Interviewer: An aspartate sits in a loop just ahead of two glycines in our target, a HicB-like antitoxin domain-containing protein from Cytophagales.

The target sequence is: MHEMKSRNYKVHITKQEDGGYMANIPSLQHCFSFGETIEEAIEHVKEALEGVLMVMEEKGLPIPDDNDVIEASITISESSSKNRLSNLVSA

The starting antibody Fv, numbered sequentially along each chain, is: VH: EVQLVESGGGLVQPGKSLKLSCEASGFTFSKSSMHWVRQAPGRGLESVAYIARRGSSPKYADAVKGRFTVSRDNAKNLLFLQMNILKSEDTAMYYCARLRTHPDYWGQGTMVTVSS VL: DIQMTQSPSSLPASLGDRVTINCQASQDIEIHLNWYQQKPGKAPKLLIYYARKLLDGVPSRFSGSGSGRDSSFTISSLESEDIGSYYCQQESPNSLTFGPGTKLEIK

Co-folded model of the target and the binder:
Amino acid sequence: MHEMKSRNYKVHITKQEDGGYMANIPSLQHCFSFGETIEEAIEHVKEALEGVLMVMEEKGLPIPDDNDVIEASITISESSSKNRLSNLVSA
Amino acid sequence: EVQLVESGGGLVQPGKSLKLSCEASGFTFSKSSMHWVRQAPGRGLESVAYIARRGSSPKYADAVKGRFTVSRDNAKNLLFLQMNILKSEDTAMYYCARLRTHPDYWGQGTMVTVSS
Amino acid sequence: DIQMTQSPSSLPASLGDRVTINCQASQDIEIHLNWYQQKPGKAPKLLIYYARKLLDGVPSRFSGSGSGRDSSFTISSLESEDIGSYYCQQESPNSLTFGPGTKLEIK
């Protein structure tokens, strides 16, 4: 009896300068796609992800996942002329 | 029923100019990036120009940079390609296309012939 | 710029043959590769995206494989309607380049 496994991946969405969206999966090298809407970018990156995983399996590479990754953000106020930053913290 | 209809092709002498148009229907043109792709007779496909949805940040193939200008009129659903200082090497079928989508969309092309 | 090559440039084959067309990129494009079919006098038609994914309505005899710099396109059993030219095409974030094409002819 073998167990069903699911892999979870965190998707980062970046609004493009002239509109549209890029989606990428940071835990996988070069796993990205684009869409005209956020929903389309997510659909496209899921298809790209499936392709990347097939290639990794064919090559016998270890396949990471984000099942245990927790993302958070921290907002700080800065009084200097430097950029304001939000940080993601892994638990 | 997506349609892309190119026009403005024809026979032109080297050094002259042409302006191609593409009329779009059946999708939200103003939210789509657009491409011009050309194909010389008996040759392969070449991406010529790209323009984002708002008309900023156009990109060009090296062979046409400085001579061709892509633009759009989102209110009229029109894409344009201004081709200046035409050369015999620019002879090709020119396609208007919406790429980076599945499915993608292509027009049927307009022929440009640059000959003396 | 990313250059694309294809081999062979011309491919005569018989009905029912398994045919394979190869595509090579000048740099790593991972899975960001499409395959197009073009019949004479027609616009290109997308068949395969992300190297392997068939567009809806494309017959299952068509397939793609590969990643990185090297990809291939296969027709498992050639049919007469498959005559035409086939192009690979990379689409990286800032670039879109077609291969030179392969003309498929039935003997």

Designer: Every structure and outcome here is computed, not measured. Each candidate is built from the reference, the best design so far, and compared with it.

Interviewer: Is the candidate with light-chain L55V and P93L, in CDR-L2 and CDR-L3, a poorer binder?

Designer: No, it is predicted to be about equivalent. Neither it nor the start has a reliable placement on the target, so the start remains the reference.

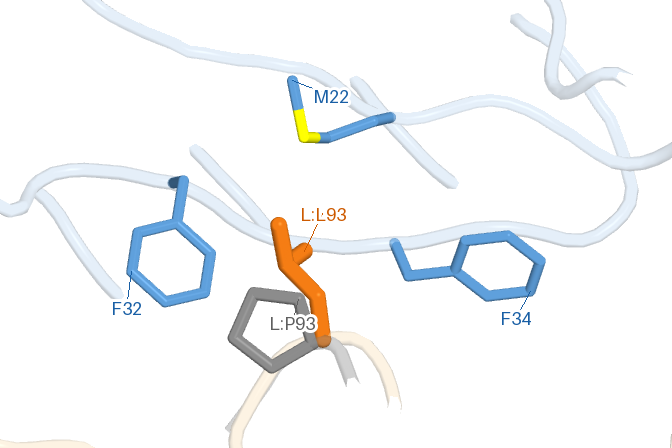
Light-chain P93L near target M22, F32 and F34, with the old side chain gray, the new one orange and target residues blue. These views use one predicted model apiece and draw its polar contacts as dashes; the text counts only contacts that most of the models share.

Interviewer: With heavy-chain S33A in CDR-H1 and light-chain framework Y49F, does it hold on as well?

Designer: No, less well in the prediction. Each mutation removes a hydroxyl, but the pose is too uncertain to identify a lost bond.

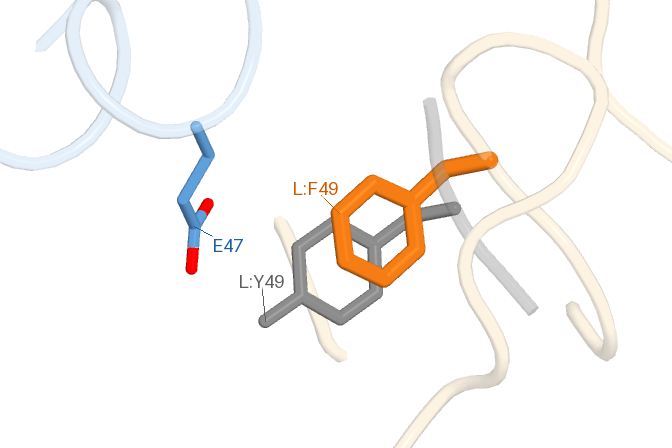
Light-chain Y49F near target E47.

Interviewer: Would heavy-chain A52S and R54K in CDR-H2, with light-chain P93R, be a step backward?

Designer: Yes, predicted binding worsens. There are still no dependable contacts to explain it.

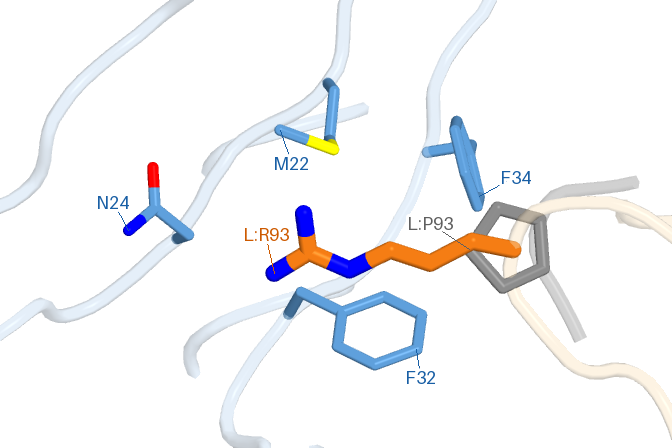
Light-chain P93R near target M22, N24, F32 and F34.

Interviewer: Explain what light-chain I31V in CDR-L1 does.

Designer: It impairs predicted binding. Valine is one carbon smaller, but with the pose unresolved I cannot say what that carbon touches.

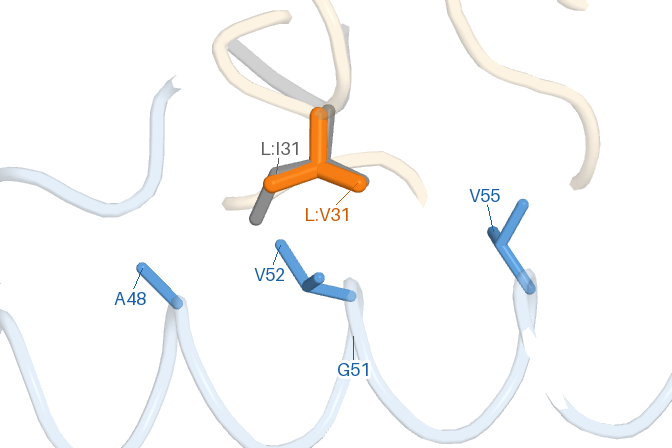
Light-chain I31V near target A48, G51, V52 and V55.

Interviewer: Is a candidate with heavy-chain R53Q and R54K a poorer binder?

Designer: No, it is predicted to be far better and becomes the reference. A credible pose now appears. Both residues make backbone-to-backbone hydrogen bonds with target D18, and K54 also rests against it. Q53 lies on target G19 and hydrogen-bonds to the backbone and side chain of target E36. Glutamine's compact amide may suit this spot, though the two mutations share the credit.

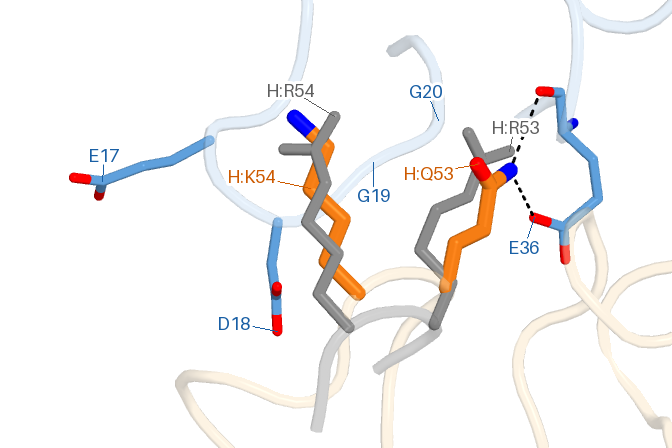
Heavy-chain R53Q and R54K near target E17, D18, G19, G20 and E36.

Interviewer: Does heavy-chain S33R keep as good a grip?

Designer: No, the predicted grip is far weaker. Serine bonds to target E36 through its backbone and hydroxyl, whereas arginine only leans on target F34. Heavy-chain Q53 loses its E36 bonds too, and new contacts elsewhere, including a salt bridge to target E40, do not compensate. Arginine is probably too bulky here.

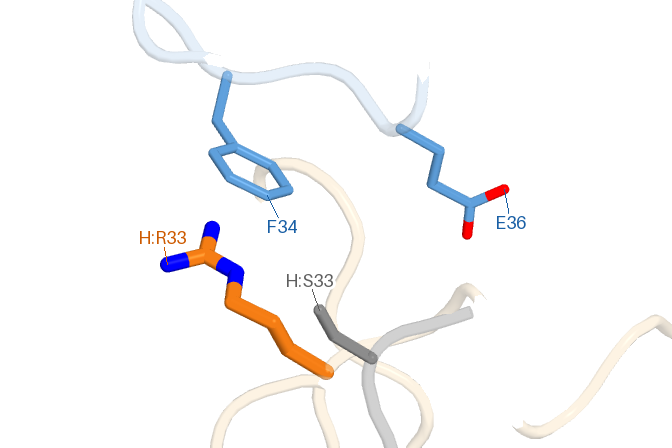
Heavy-chain S33R near target F34 and E36.

Interviewer: Would heavy-chain Q53R with light-chain E30Y, in CDR-L1, set us back?

Designer: Yes, modelled binding worsens. Tyrosine extends glutamate's contact with target H30 to V52 and V55. Arginine, however, loses the bonds to target D18 and the E36 side chain, and heavy-chain K54, S56 and S57 each lose a D18 bond. I suspect that loosened loop outweighs the added packing.

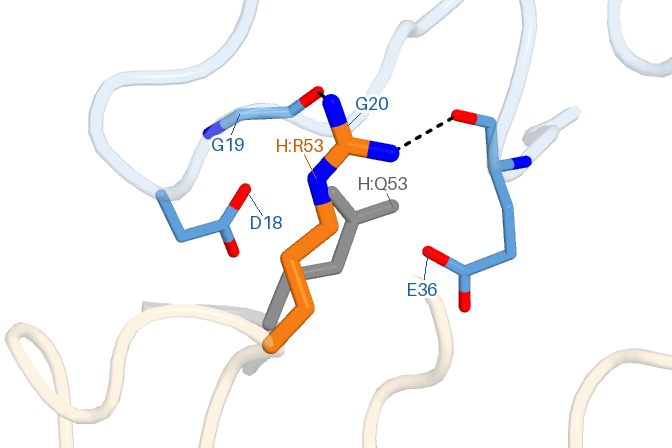
Heavy-chain Q53R near target D18, G19, G20 and E36.

Interviewer: What do heavy-chain S33N and H102K, the latter in CDR-H3, do?

Designer: They leave predicted binding about unchanged, so the reference stays. Asparagine only grazes target G19, F34 and E36, and the E36 bonds from heavy-chain positions 33 and 53 disappear. Heavy-chain S32 and R98 engage E36 instead, while lysine sits against target H44 as histidine does. Gains and losses may cancel.

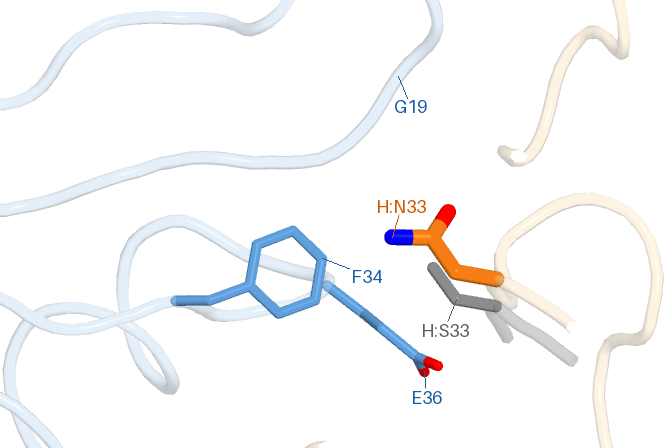
Heavy-chain S33N near target G19, F34 and E36.

Interviewer: Do heavy-chain A52S, G55A and S57N, all in CDR-H2, make a poorer binder?

Designer: Yes, poorer by prediction. Position 52 still touches target D18, but 55 and 57 lose their backbone bonds to it, as does Q53. Glycine permits backbone angles that alanine resists, so the loop may change shape, though no single mutation is isolated.

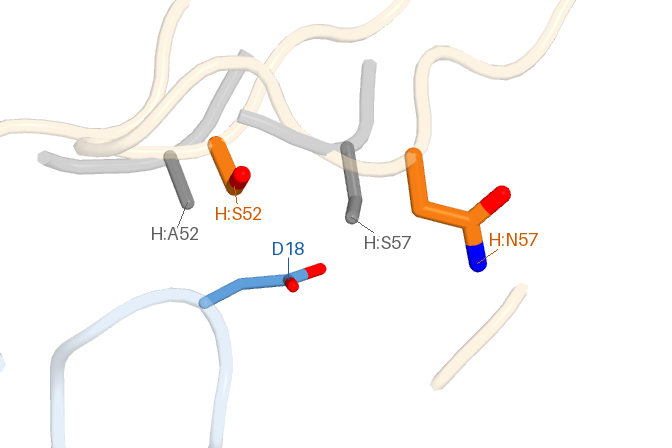
Heavy-chain A52S and S57N near target D18.

Interviewer: Does it hold on as well with heavy-chain K31P in CDR-H1?

Designer: No, it is expected to hold far less well. Either residue just brushes target E36, yet heavy-chain Q53 loses both its E36 bonds. Proline's rigid backbone may disturb the neighbouring loops.

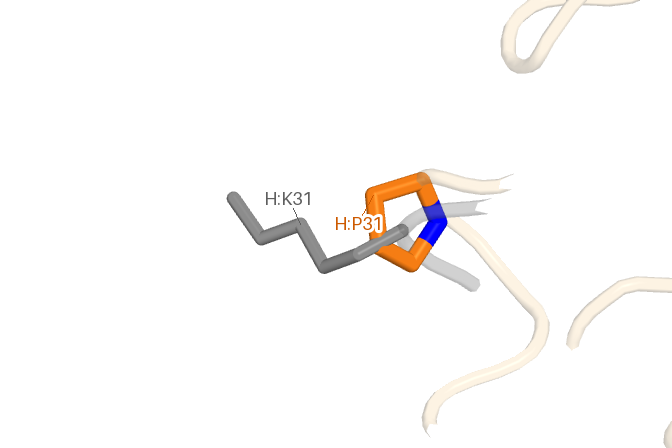
Heavy-chain K31P, with no target residue close enough to draw.

Interviewer: Would heavy-chain H102K alone be a step backward?

Designer: No, it is a predicted step forward and the new reference. Contact with target H44 persists. Heavy-chain S32 gains a hydrogen bond and R98 a salt bridge to target E36, while S33 and Q53 each give up a bond to it. Light-chain K53 now touches target E47. Positive charge may suit this acidic surface, although K102 itself forms no salt bridge. This also suggests S33N was a drag on the earlier pair.

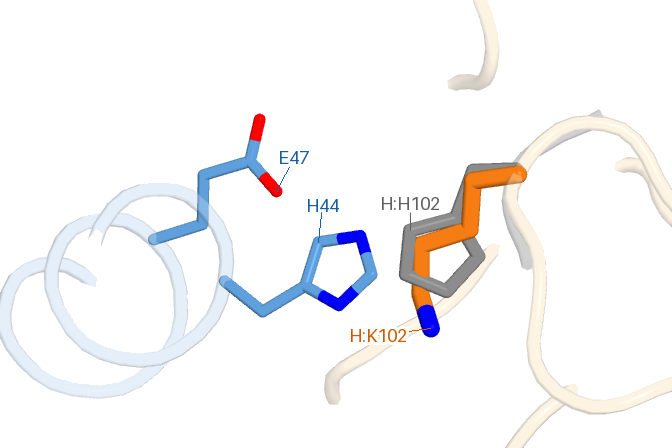
Heavy-chain H102K near target H44 and E47.

Interviewer: Explain the effect of heavy-chain S32R and R98M, in CDR-H1 and CDR-H3, with light-chain K53M in CDR-L2.

Designer: They greatly impair predicted binding. R32 replaces a hydrogen bond to target E36 with salt bridges to E36 and E40, but M98 loses arginine's E36 bridge. Light-chain position 53 shifts from target E47 to E50. The net loss of positive charge may hurt, but the contacts do not account for so large a drop.

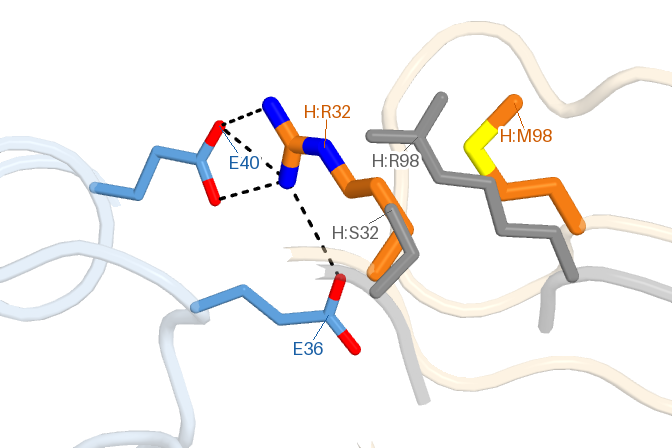
Heavy-chain S32R and R98M near target E36 and E40.

Interviewer: Is heavy-chain S33T with light-chain E30M and S92D, the last in CDR-L3, a poorer binder?

Designer: No, it is predicted to be better and takes over as the reference. Threonine keeps the backbone bond to target E36 and adds one from its side chain. Heavy-chain Q53 regains its own, while the recent contacts from heavy-chain S32 and R98 and light-chain K53 go. Methionine reaches beyond target H30 to V52 and V55, a greasy patch that should suit it better than glutamate. Light-chain position 92 has no stable contact either way. The gain belongs to the three together.

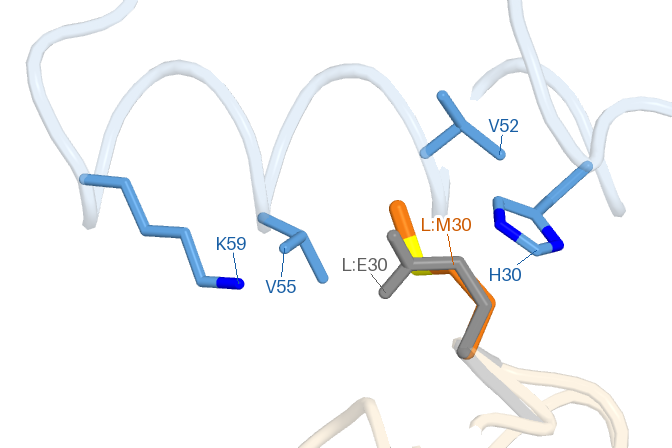
Light-chain E30M near target H30, V52, V55 and K59.

Interviewer: With heavy-chain G55I and S57P, is the hold as good?

Designer: No, it is far weaker in the model. Both backbone bonds to target D18 vanish, and heavy-chain T33 and Q53 lose bonds to target E36, though S32 and R98 return to it. Proline has no backbone NH to donate, and branched isoleucine probably strains the turn.

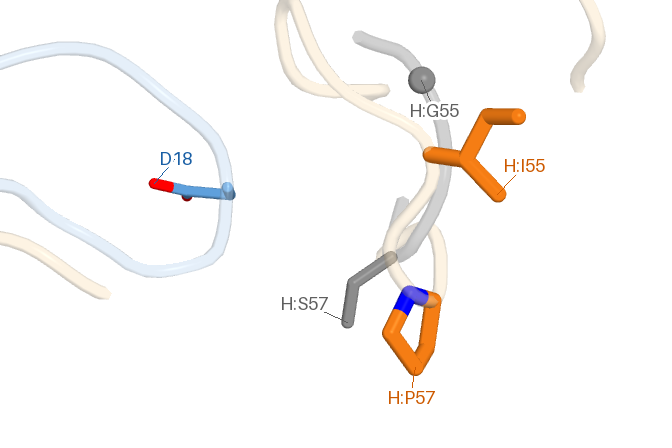
Heavy-chain S57P and G55I near target D18.

Interviewer: Would heavy-chain K54D be a step backward?

Designer: Yes, predicted binding worsens sharply. In the reference, lysine bonds to the backbones of target E17 and D18 and lies against D18. Aspartate keeps none of that, and bonds from heavy-chain T33 and Q53 to target E36 go too. Repulsion from the acidic loop is the likely cause.

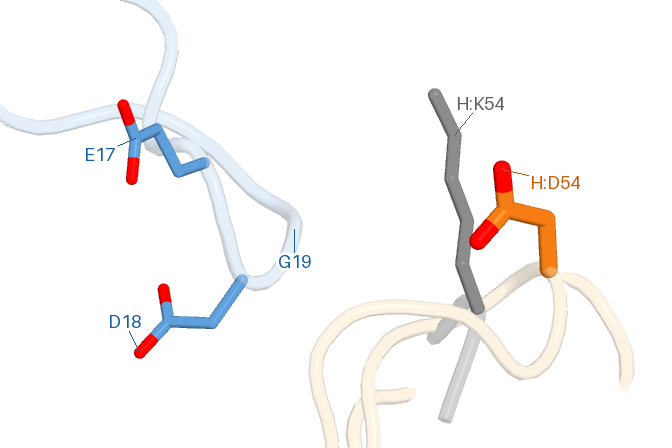
Heavy-chain K54D near target E17, D18 and G19.

Interviewer: What does light-chain I31F do?

Designer: It strongly impairs predicted binding. Phenylalanine keeps isoleucine's contacts with target A48 and V52 and adds G51, while light-chain Y50 gains hydrogen bonds, so the contacts do not explain the loss. Valine also fared worse, albeit in an uncertain pose, which hints that isoleucine's size and shape fit this helix.

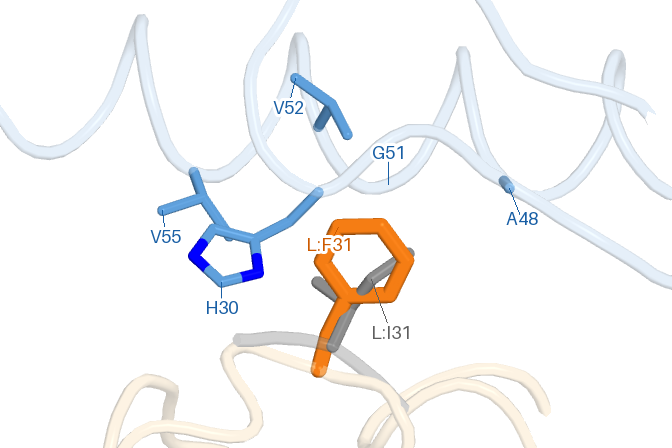
Light-chain I31F near target H30, A48, G51, V52 and V55.

Interviewer: Which design is best overall?

Designer: The one carrying heavy-chain S33T, R53Q, R54K and H102K with light-chain E30M and S92D. It is predicted to bind far better than the start, with a confidently modelled interface.

Its sequence is: VH: EVQLVESGGGLVQPGKSLKLSCEASGFTFSKSTMHWVRQAPGRGLESVAYIAQKGSSPKYADAVKGRFTVSRDNAKNLLFLQMNILKSEDTAMYYCARLRTKPDYWGQGTMVTVSS VL: DIQMTQSPSSLPASLGDRVTINCQASQDIMIHLNWYQQKPGKAPKLLIYYARKLLDGVPSRFSGSGSGRDSSFTISSLESEDIGSYYCQQEDPNSLTFGPGTKLEIK

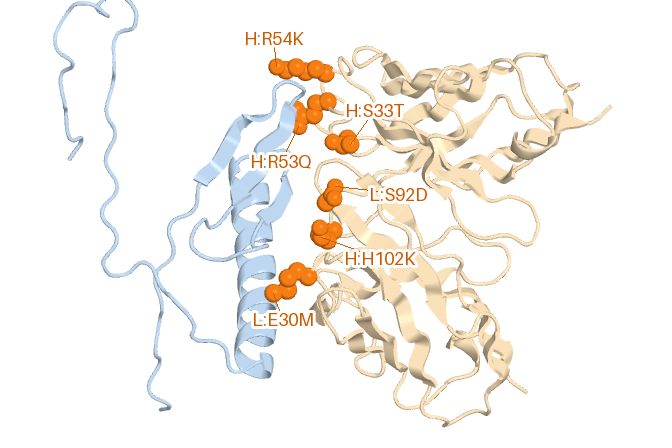
The whole final complex, with the target pale blue, the binder pale orange and side chains that differ from the start as orange spheres.

Interviewer: What does this target want from a binder?

Designer: The predictions favor a CDR-H2 loop that cradles target D18 with backbone hydrogen bonds from heavy-chain positions 53 to 57, keeping glutamine at 53, lysine at 54, glycine at 55 and serines at 56 and 57. They favor a small hydroxyl residue at heavy-chain 33, which joins Q53 on target E36. Heavy-chain R100 covers target F34, and lysine is preferred at 102, beside target H44.

On the light chain, they favor hydrophobic M30 and I31 against the target helix at A48, V52 and V55. Light-chain Y49 and Y50 meet target E47, and light-chain R52 forms a salt bridge with target E58.

They disfavor an acid at heavy-chain 54, arginine at heavy-chain 33, proline at heavy-chain 31, larger or stiffer residues in the CDR-H2 turn, and phenylalanine or valine at light-chain 31.